This site posed a problem of mixed chemistry. Hydrophobic and aromatic side chains on the target's helices lay among lysines, a histidine and a loop with exposed backbone, so a binder had to cover greasy surface without leaving polar groups unpaired. The target was a primase C-terminal 2 domain-containing protein from an Anaerolineales bacterium, possibly just one domain of it. All structures and effects reported here were computed, and none was measured.

Target sequence: MGKVPVTKRYYEPIPGETHKAWLAFCTYRDMGHSRSLDKAWQKVTGKNGRHARHWARWSSQNHWVSRCQAYDNAVMKEARRIVQKERAEKYADRFGPYLW

Starting minibinder, 91 residues: HISLHELFLLAVRVENDPEVRRRHPDFIRDLASAVSALWDSIPDDEPPDEGDEPLPPEVRRQFEAIAEALAEMVESGESFPEEFLEFLRSQ

Predicted structure:
Amino acid sequence: MGKVPVTKRYYEPIPGETHKAWLAFCTYRDMGHSRSLDKAWQKVTGKNGRHARHWARWSSQNHWVSRCQAYDNAVMKEARRIVQKERAEKYADRFGPYLW
Amino acid sequence: HISLHELFLLAVRVENDPEVRRRHPDFIRDLASAVSALWDSIPDDEPPDEGDEPLPPEVRRQFEAIAEALAEMVESGESFPEEFLEFLRSQ
């Protein structure tokens, strides 16, 4: 917590982020490539229309865009790690039967 | 045990699943109502809660009904995130 830059805290609240602001961020973050303040607001409230103005202030004050960039980068990095692991296991599986 | 934050986020994830939305619009409507009620129950000025908080009684009843509907759908062959199933059953 203390060593991670605020803009990279995508799994934790940051200083000044209220309970609702944090939940709104998480909803926005989890939308992936289709992110919008309006759509996140709609998902939370169940209403049609435009987000309440304080959502834009939350996004600016709590660094939503940069935290989402860090989140997306981490997700991509993990996906690559899984692919590399599967390749390594495929190689091991190819030769594993001959060692038993 | 998961926190109220985790319940909210899992519920929103299920609410927005394209397959569940297409196949079970009535369940999604009820889940959206429960999520909205949970959102409205959270004080605007309170910092994020680190521990488990009991759900307000009316919100708890809504999520209990969601859990019952979910169990019926799982018995009919639907799949859902295991964390969501486990949490709803523990409430």
């Amino acid at each position: 917590m203390g060593k991670v830059p605020v803009t990279k805290r995508y799994y934790e609240p940051i200083p000044g982020e209220t309970h609702k602001a944090w939940l709104a961020f998480c909803t926005y973050r989890d939308m992936g490539h289709s992110r919008s303040l309006d759509k996140a607001w709609q998902k939370v409230t169940g209403k049609n229309g435009r987000h309440a103005r304080h959502w834009a202030r939350w996004s600016s004050q709590n660094h939503w865009v940069s935290r989402c960039q860090a989140y997306d980068n981490a997700v991509m990095k993990e996906a690559r790690r899984i692919v590399q692991k599967e390749r390594a296991e495929k190689y091991a599986d190819r030769f594993g039967p001959y060692l038993w | 045990h998961i926190s109220l934050h985790e319940l909210f986020l899992l519920a929103v994830r299920v609410e927005n699943d394209p397959e569940v939305r297409r196949r079970h619009p009535d369940f999604i409507r009820d889940l959206a109502s429960a999520v909205s009620a949970l959102w409205d129950s959270i004080p605007d000025d309170e910092p994020p809660d680190e521990g488990d908080e009991p759900l307000p009684p009316e919100v708890r009843r809504q999520f209990e009904a969601i859990a019952e509907a979910l169990a019926e759908m799982v018995e009919s062959g639907e799949s859902f995130p295991e964390e969501f199933l486990e949490f709803l059953r523990s409430q």

The binder met the target through helix 1, helix 3 and the loop that follows helix 3. Each variant was made from the best design so far and compared with it, and only mutations predicted to improve binding were kept. Mutated positions always belong to the binder.

## Variant 1: F8I+S36L

F8, in helix 1, packed against the target's L23 and V44, while S36, in helix 3, grazed its V44 and T45. The pair was predicted to impair binding severely. No reliable pose emerged, and neither mutation could be blamed individually.

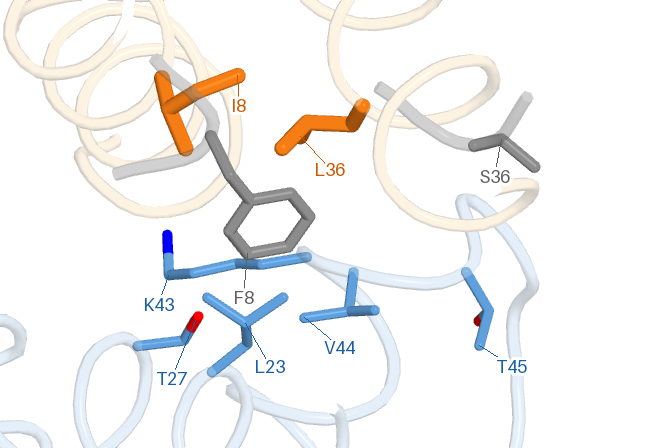
F8I+S36L overlaid on the earlier pose near target L23, V44 and T45, with old side chains gray, new ones orange and target residues blue. Dashes in these pictures mark polar contacts in a single prediction; the text goes by what most predictions agree on, which may be fewer bonds.

## Variant 2: F8V

This time only F8, with its contacts to target L23 and V44, was replaced. Valine was predicted to impair binding, and the complex could not be modelled with confidence. A short, branched side chain probably could not span the patch that the ring had covered.

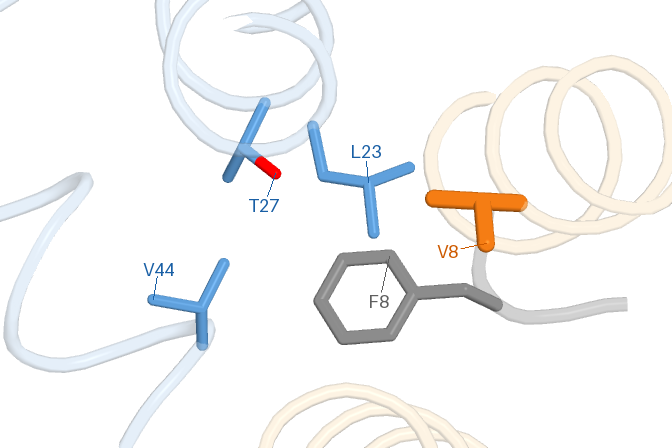
F8V beside target L23, T27 and V44.

## Variant 3: E46L

E46, in the loop, made a backbone-to-backbone hydrogen bond with the target's H19. Leucine was predicted to improve binding greatly, giving a new best design so far. L46 kept the bond and added packing against H19. The binder's L4 also packed there, and its P47 and D49 gained backbone hydrogen bonds to H19, although I42 lost its packing on that residue. Covering the histidine with a nonpolar side chain may have settled the whole loop.

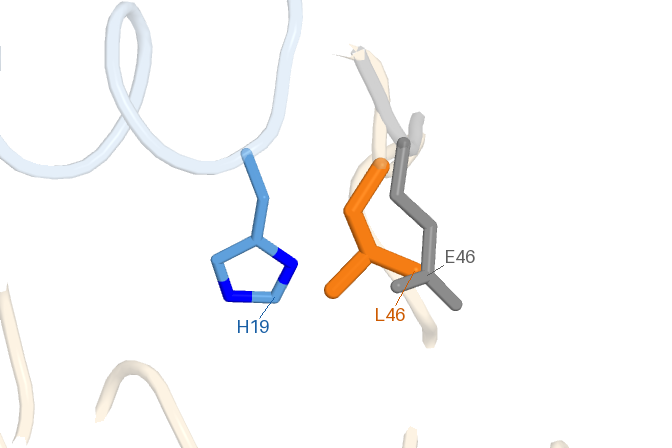
E46L beside target H19.

## Variant 4: H5F+L9E

In helix 1, H5 now only brushed the target's H19, W22 and L23, and L9 packed against its C26. Predicted binding was badly impaired, with no dependable pose. Placing a charge at a nonpolar contact could have been costly, but L9E was not tested alone.

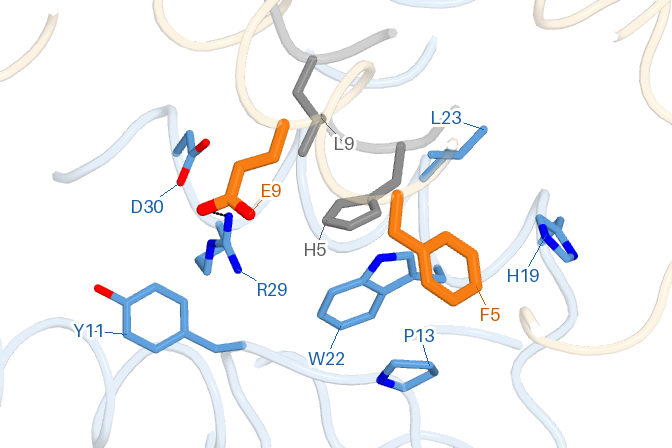
H5F+L9E near target H19, W22 and L23.

## Variant 5: L4I+I42V

L4 rested on the target's H19, and the loop residue I42 packed against its K20 and shared a backbone hydrogen bond with it. Together the mutations were predicted to impair binding sharply. I4 scarcely reached H19, while V42 kept the bond but shifted its packing to H19. The binder's P47 and D49 lost their bonds to H19, and its R21 approached the like charge of target K43. These costs apparently outweighed new hydrogen bonds from the binder's S36 to the backbone of target V44 and G46.

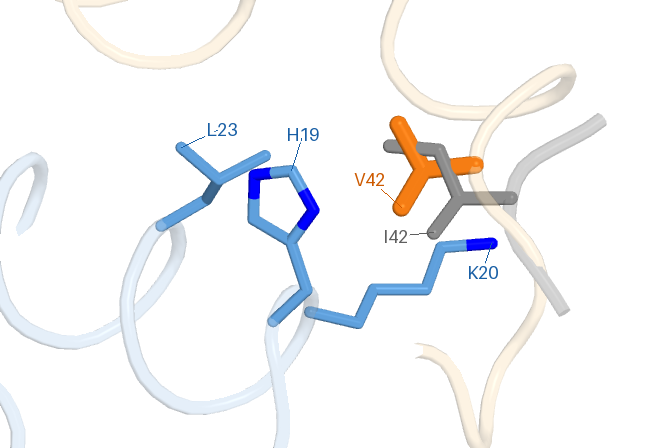
I42V beside target H19, K20 and L23.

## Variant 6: V12D

V12, in helix 1, lightly touched the target's T27 and K43. Aspartate was predicted to impair binding heavily, even though it packed against K43 and formed a salt bridge with it. The binder's H5 replaced L9 against target C26, and its D44 gained a backbone hydrogen bond to target T18. The ion pair may not have repaid the cost of stripping water from a carboxylate.

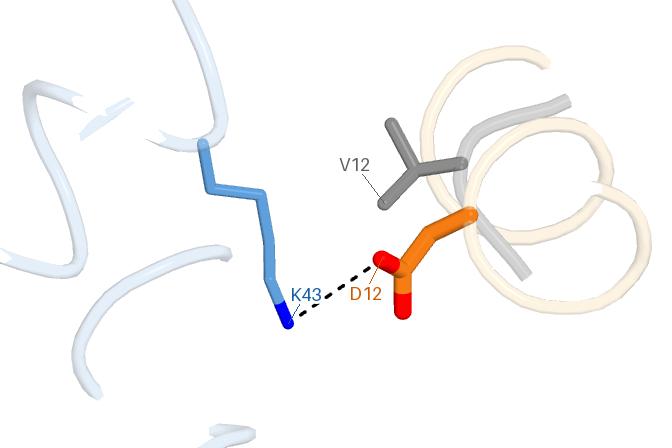
V12D beside target K43, with the old binder overlaid on the new pose.

## Variant 7: L9F+I42L

L9 lay against the target's C26, and I42 against its K20. Both stayed hydrophobic, yet the prediction was a large impairment of binding. With no trustworthy pose, the cause remained unclear, though shape may have mattered at either position.

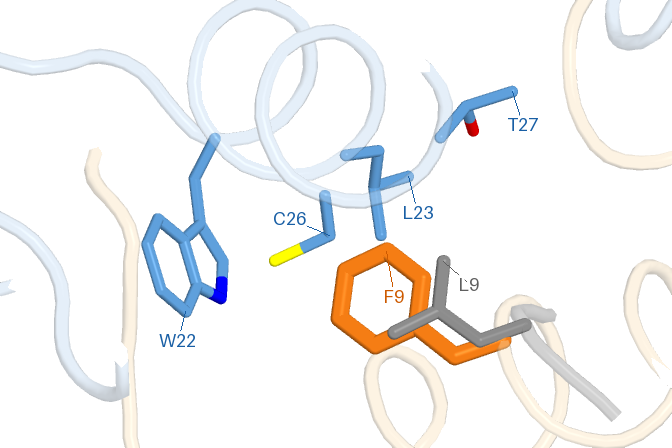
L9F near target W22, L23, C26 and T27.

## Variant 8: P48W

P48, in the loop, nestled among the target's P13, E17, T18, H19 and W22. Tryptophan was predicted to impair binding. It packed against P13, H19 and W22 and made a backbone-to-backbone bond with E17, while the binder's H5 gained packing on W22. However, the binder's L4 and D49 lost their contacts with H19, suggesting that compact, rigid proline had held the loop in a better shape.

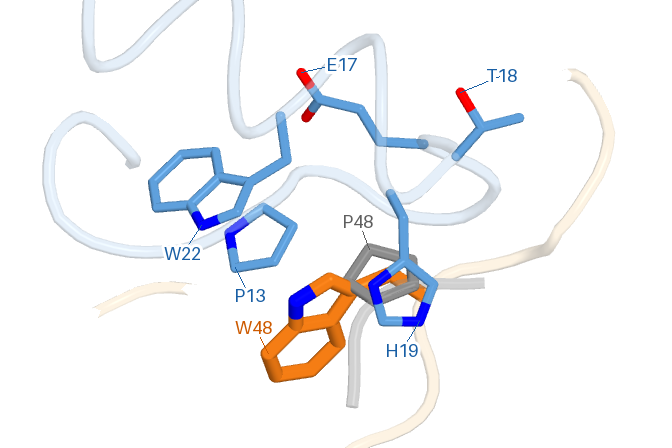
P48W among target P13, E17, T18, H19 and W22.

## Variant 9: H5F+I42V

H5 skimmed the target's H19, W22 and L23, while I42 engaged its K20. A steep loss of predicted binding followed. F5 packed against H19 and L23 and V42 preserved the K20 contacts, but the binder's D49 lost its bond to H19. That small change did not readily explain so large an effect.

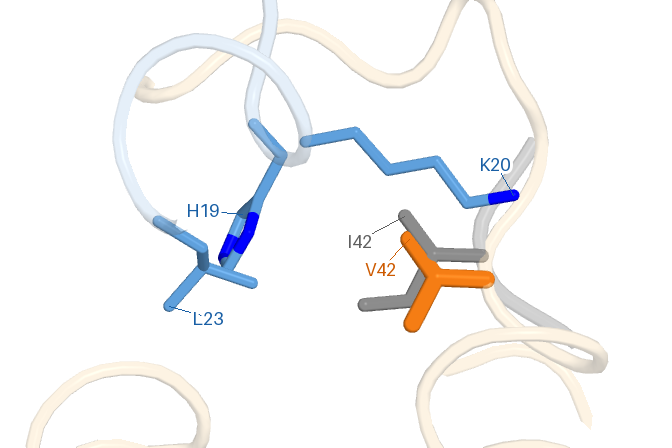
I42V near target H19, K20 and L23.

## Variant 10: L4F

L4, near the start of helix 1, packed against the target's H19. Phenylalanine was predicted to impair binding. It still packed there, and the binder's L9 and S36 gained contacts with target L23 and T45, respectively. But the binder's P47 and D49 both lost their bonds to H19, perhaps because the ring crowded the loop.

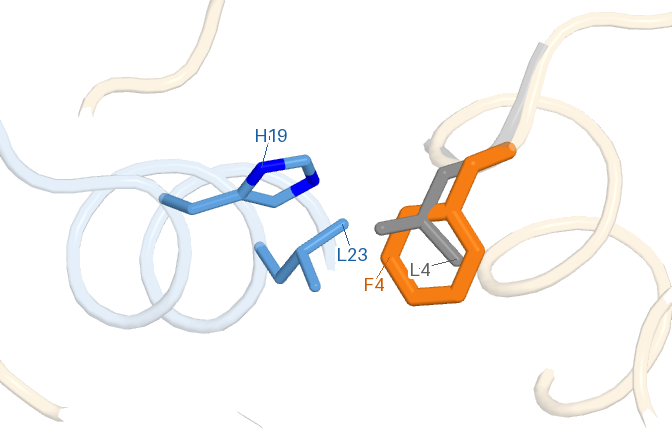
L4F beside target H19 and L23.

## Variant 11: L4I

The same leucine on target H19 was exchanged for its isomer. Binding was predicted to be impaired, though less than when I42V accompanied this mutation. I4 hardly contacted H19, and the binder's I42 picked up packing there. Leucine seemed to offer the necessary reach without the bulk of a ring.

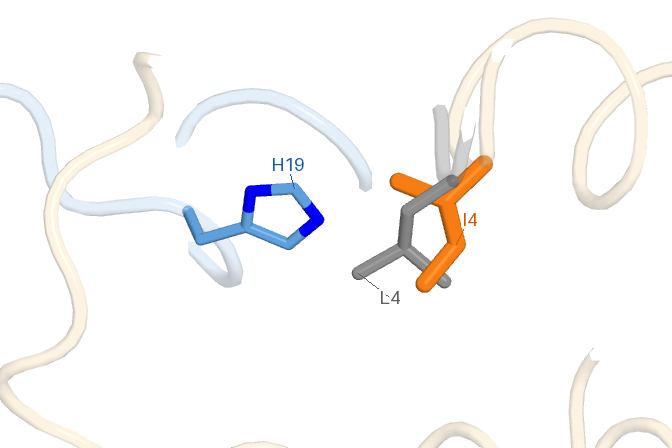
L4I beside target H19.

## Variant 12: P47A

P47, in the loop, made a backbone hydrogen bond to the target's H19. Alanine was predicted to impair binding drastically, and no convincing pose was found. Alanine also has a backbone carbonyl, so the likelier loss was the rigidity with which proline positioned it.

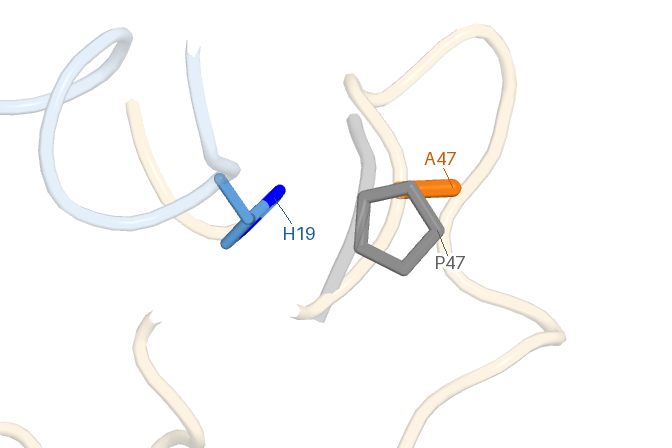
P47A beside target H19.

## Variant 13: H5S+N16S

In helix 1, H5 made only glancing contact with the target's H19, W22 and L23, and N16 packed against its K43. The two serines were predicted to improve binding, and both were carried forward in the new best design so far. S5 remained a marginal contact, S16 hydrogen-bonded to K43, and the binder's W39 lost some packing against target L23. The hydroxyl may have suited the lysine, or a smaller residue 5 may have eased crowding; the two effects were not separated.

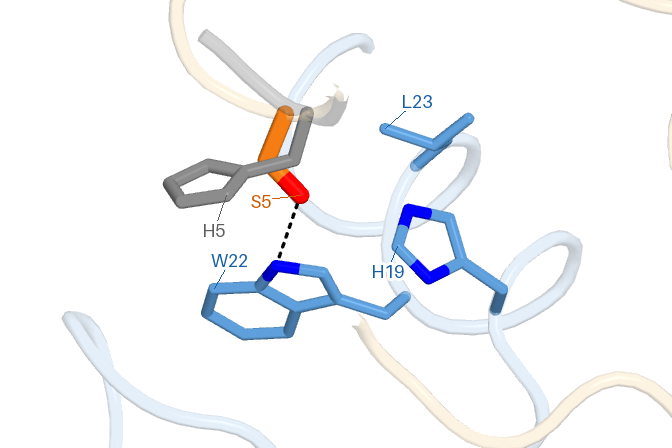
H5S near target H19, W22 and L23.

## Variant 14: W39F

W39, in helix 3, packed among the target's K20, V44, W55 and W58 and shared a backbone hydrogen bond with K20. Phenylalanine was predicted to impair binding profoundly, leaving the pose uncertain. The smaller ring probably underfilled this pocket, and it also lacked the indole NH.

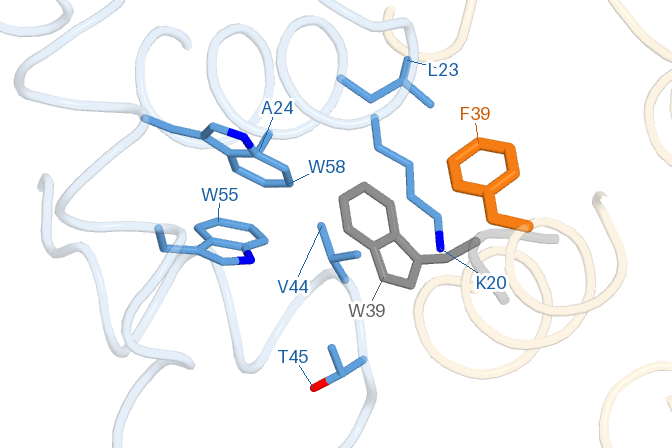
W39F overlaid on the earlier pose among target K20, V44, W55 and W58.

## Variant 15: S36A+W39F

S36 now hydrogen-bonded to the backbone of the target's T45, close to W39 in its pocket. Predicted binding was strongly impaired, with no credible pose. Since W39F had done this alone, the value of the serine hydroxyl remained unknown.

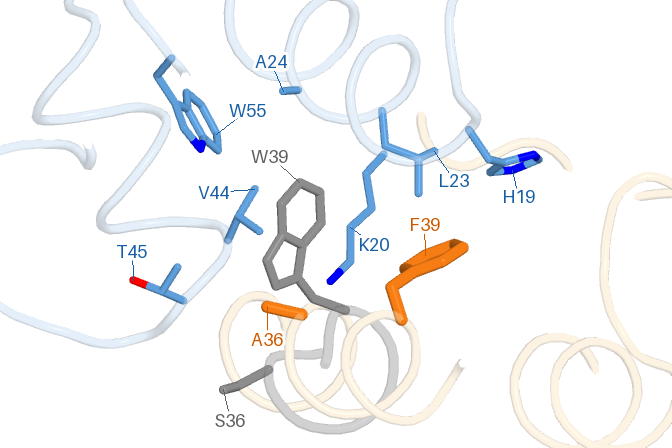
S36A+W39F overlaid on the earlier pose near target K20, V44, T45 and W55.

## Variant 16: E6Q

E6 sat in helix 1 without any persistent target contact. Glutamine left predicted binding essentially unchanged and was not kept. It made no lasting contact either, so the charge here seemed unimportant.

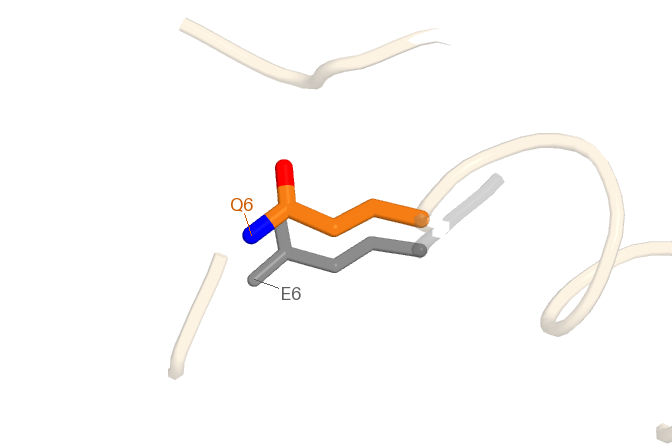
E6Q, with no target residue close enough to be drawn.

## Variant 17: D40Y

D40, in helix 3, just reached the target's K20. Tyrosine was predicted to impair binding severely, and the binder could not be placed reliably. So slight a contact did not explain this, although lost attraction to the lysine or added bulk could have contributed.

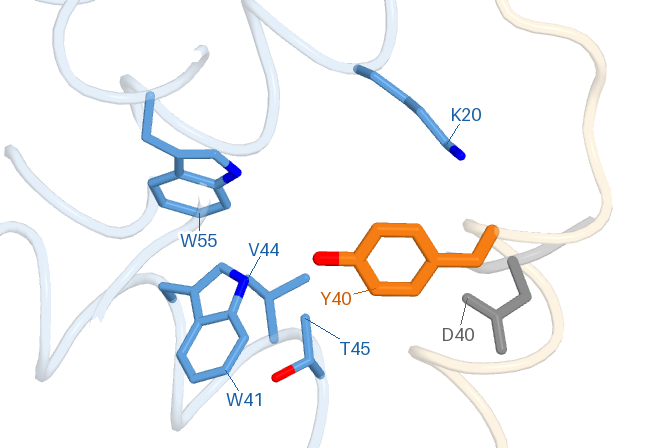
D40Y overlaid on the earlier pose near target K20, V44, T45 and W55.

## Variant 18: F80I

F80 lay in a loop with no consistent target contact. Isoleucine made no appreciable difference to predicted binding and was not retained. It likewise stayed clear of the target.

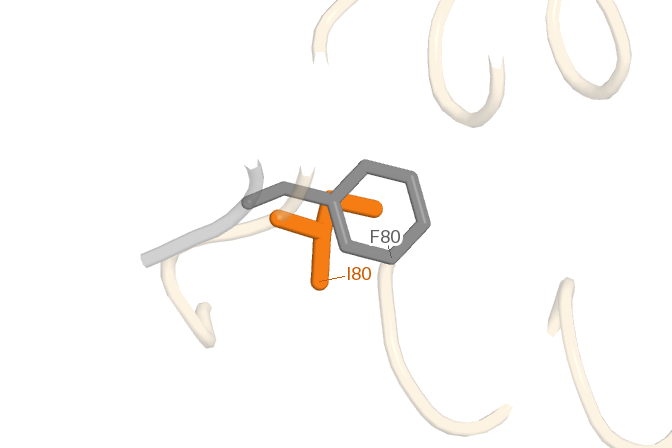
F80I, with no target residue near enough to be drawn.

## Variant 19: W39F+V59A

W39 occupied the pocket formed by the target's K20, V44, W55 and W58, whereas V59, in helix 4, had no stable target contact. The combination was predicted to impair binding greatly and gave no reliable pose. Losing the tryptophan was probably sufficient, as before.

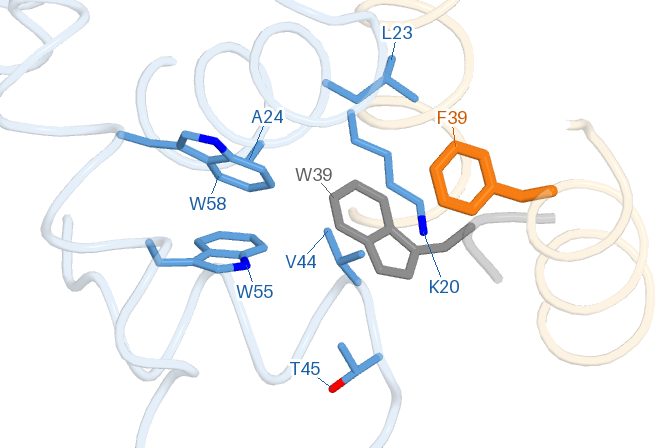
W39F overlaid on the earlier pose beside target K20, V44, W55 and W58.

## The resulting design

The overall best was variant 13, which carried H5S+N16S+E46L. Its interface was modelled with confidence, and its predicted binding was far better than that of the starting design.

Final sequence: HISLSELFLLAVRVESDPEVRRRHPDFIRDLASAVSALWDSIPDDLPPDEGDEPLPPEVRRQFEAIAEALAEMVESGESFPEEFLEFLRSQ

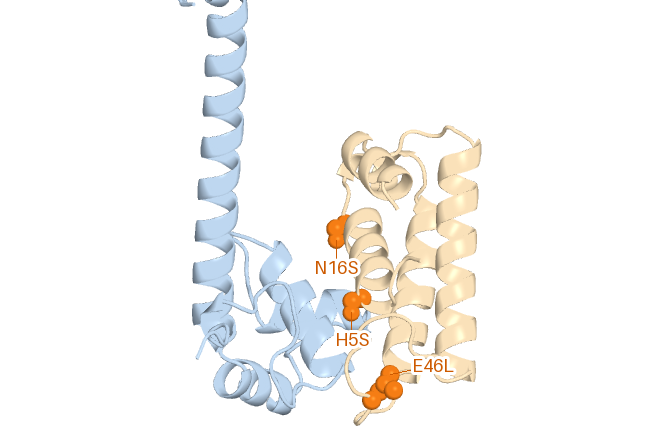
The final complex, with the target pale blue, the binder pale orange and side chains that differ from the start as orange spheres.

## What this target wanted

The predictions favored a large aromatic anchor, the binder's W39, among the target's K20, V44, W55 and W58, and a second ring, F8, across its L23 and V44. Around target H19, they favored leucines at binder positions 4 and 46 and prolines at 47 and 48, apparently to enclose the histidine while holding the loop's backbone ready to bond with it.

The binder's V12 was better than aspartate beside target K43, and its serines at 5 and 16 were favored as a pair. The preferred design also kept L9 on target C26, S36 bonded to the backbone of target T45, and I42 and a salt-bridging D44 at target K20, although none of these four was tested alone.

The predictions argued against shrinking either aromatic anchor, replacing the prolines, or putting bulky rings at binder positions 4, 40 and 48. A new salt bridge or extra packing was no guarantee of better predicted binding, especially when the existing contacts around target H19 were lost.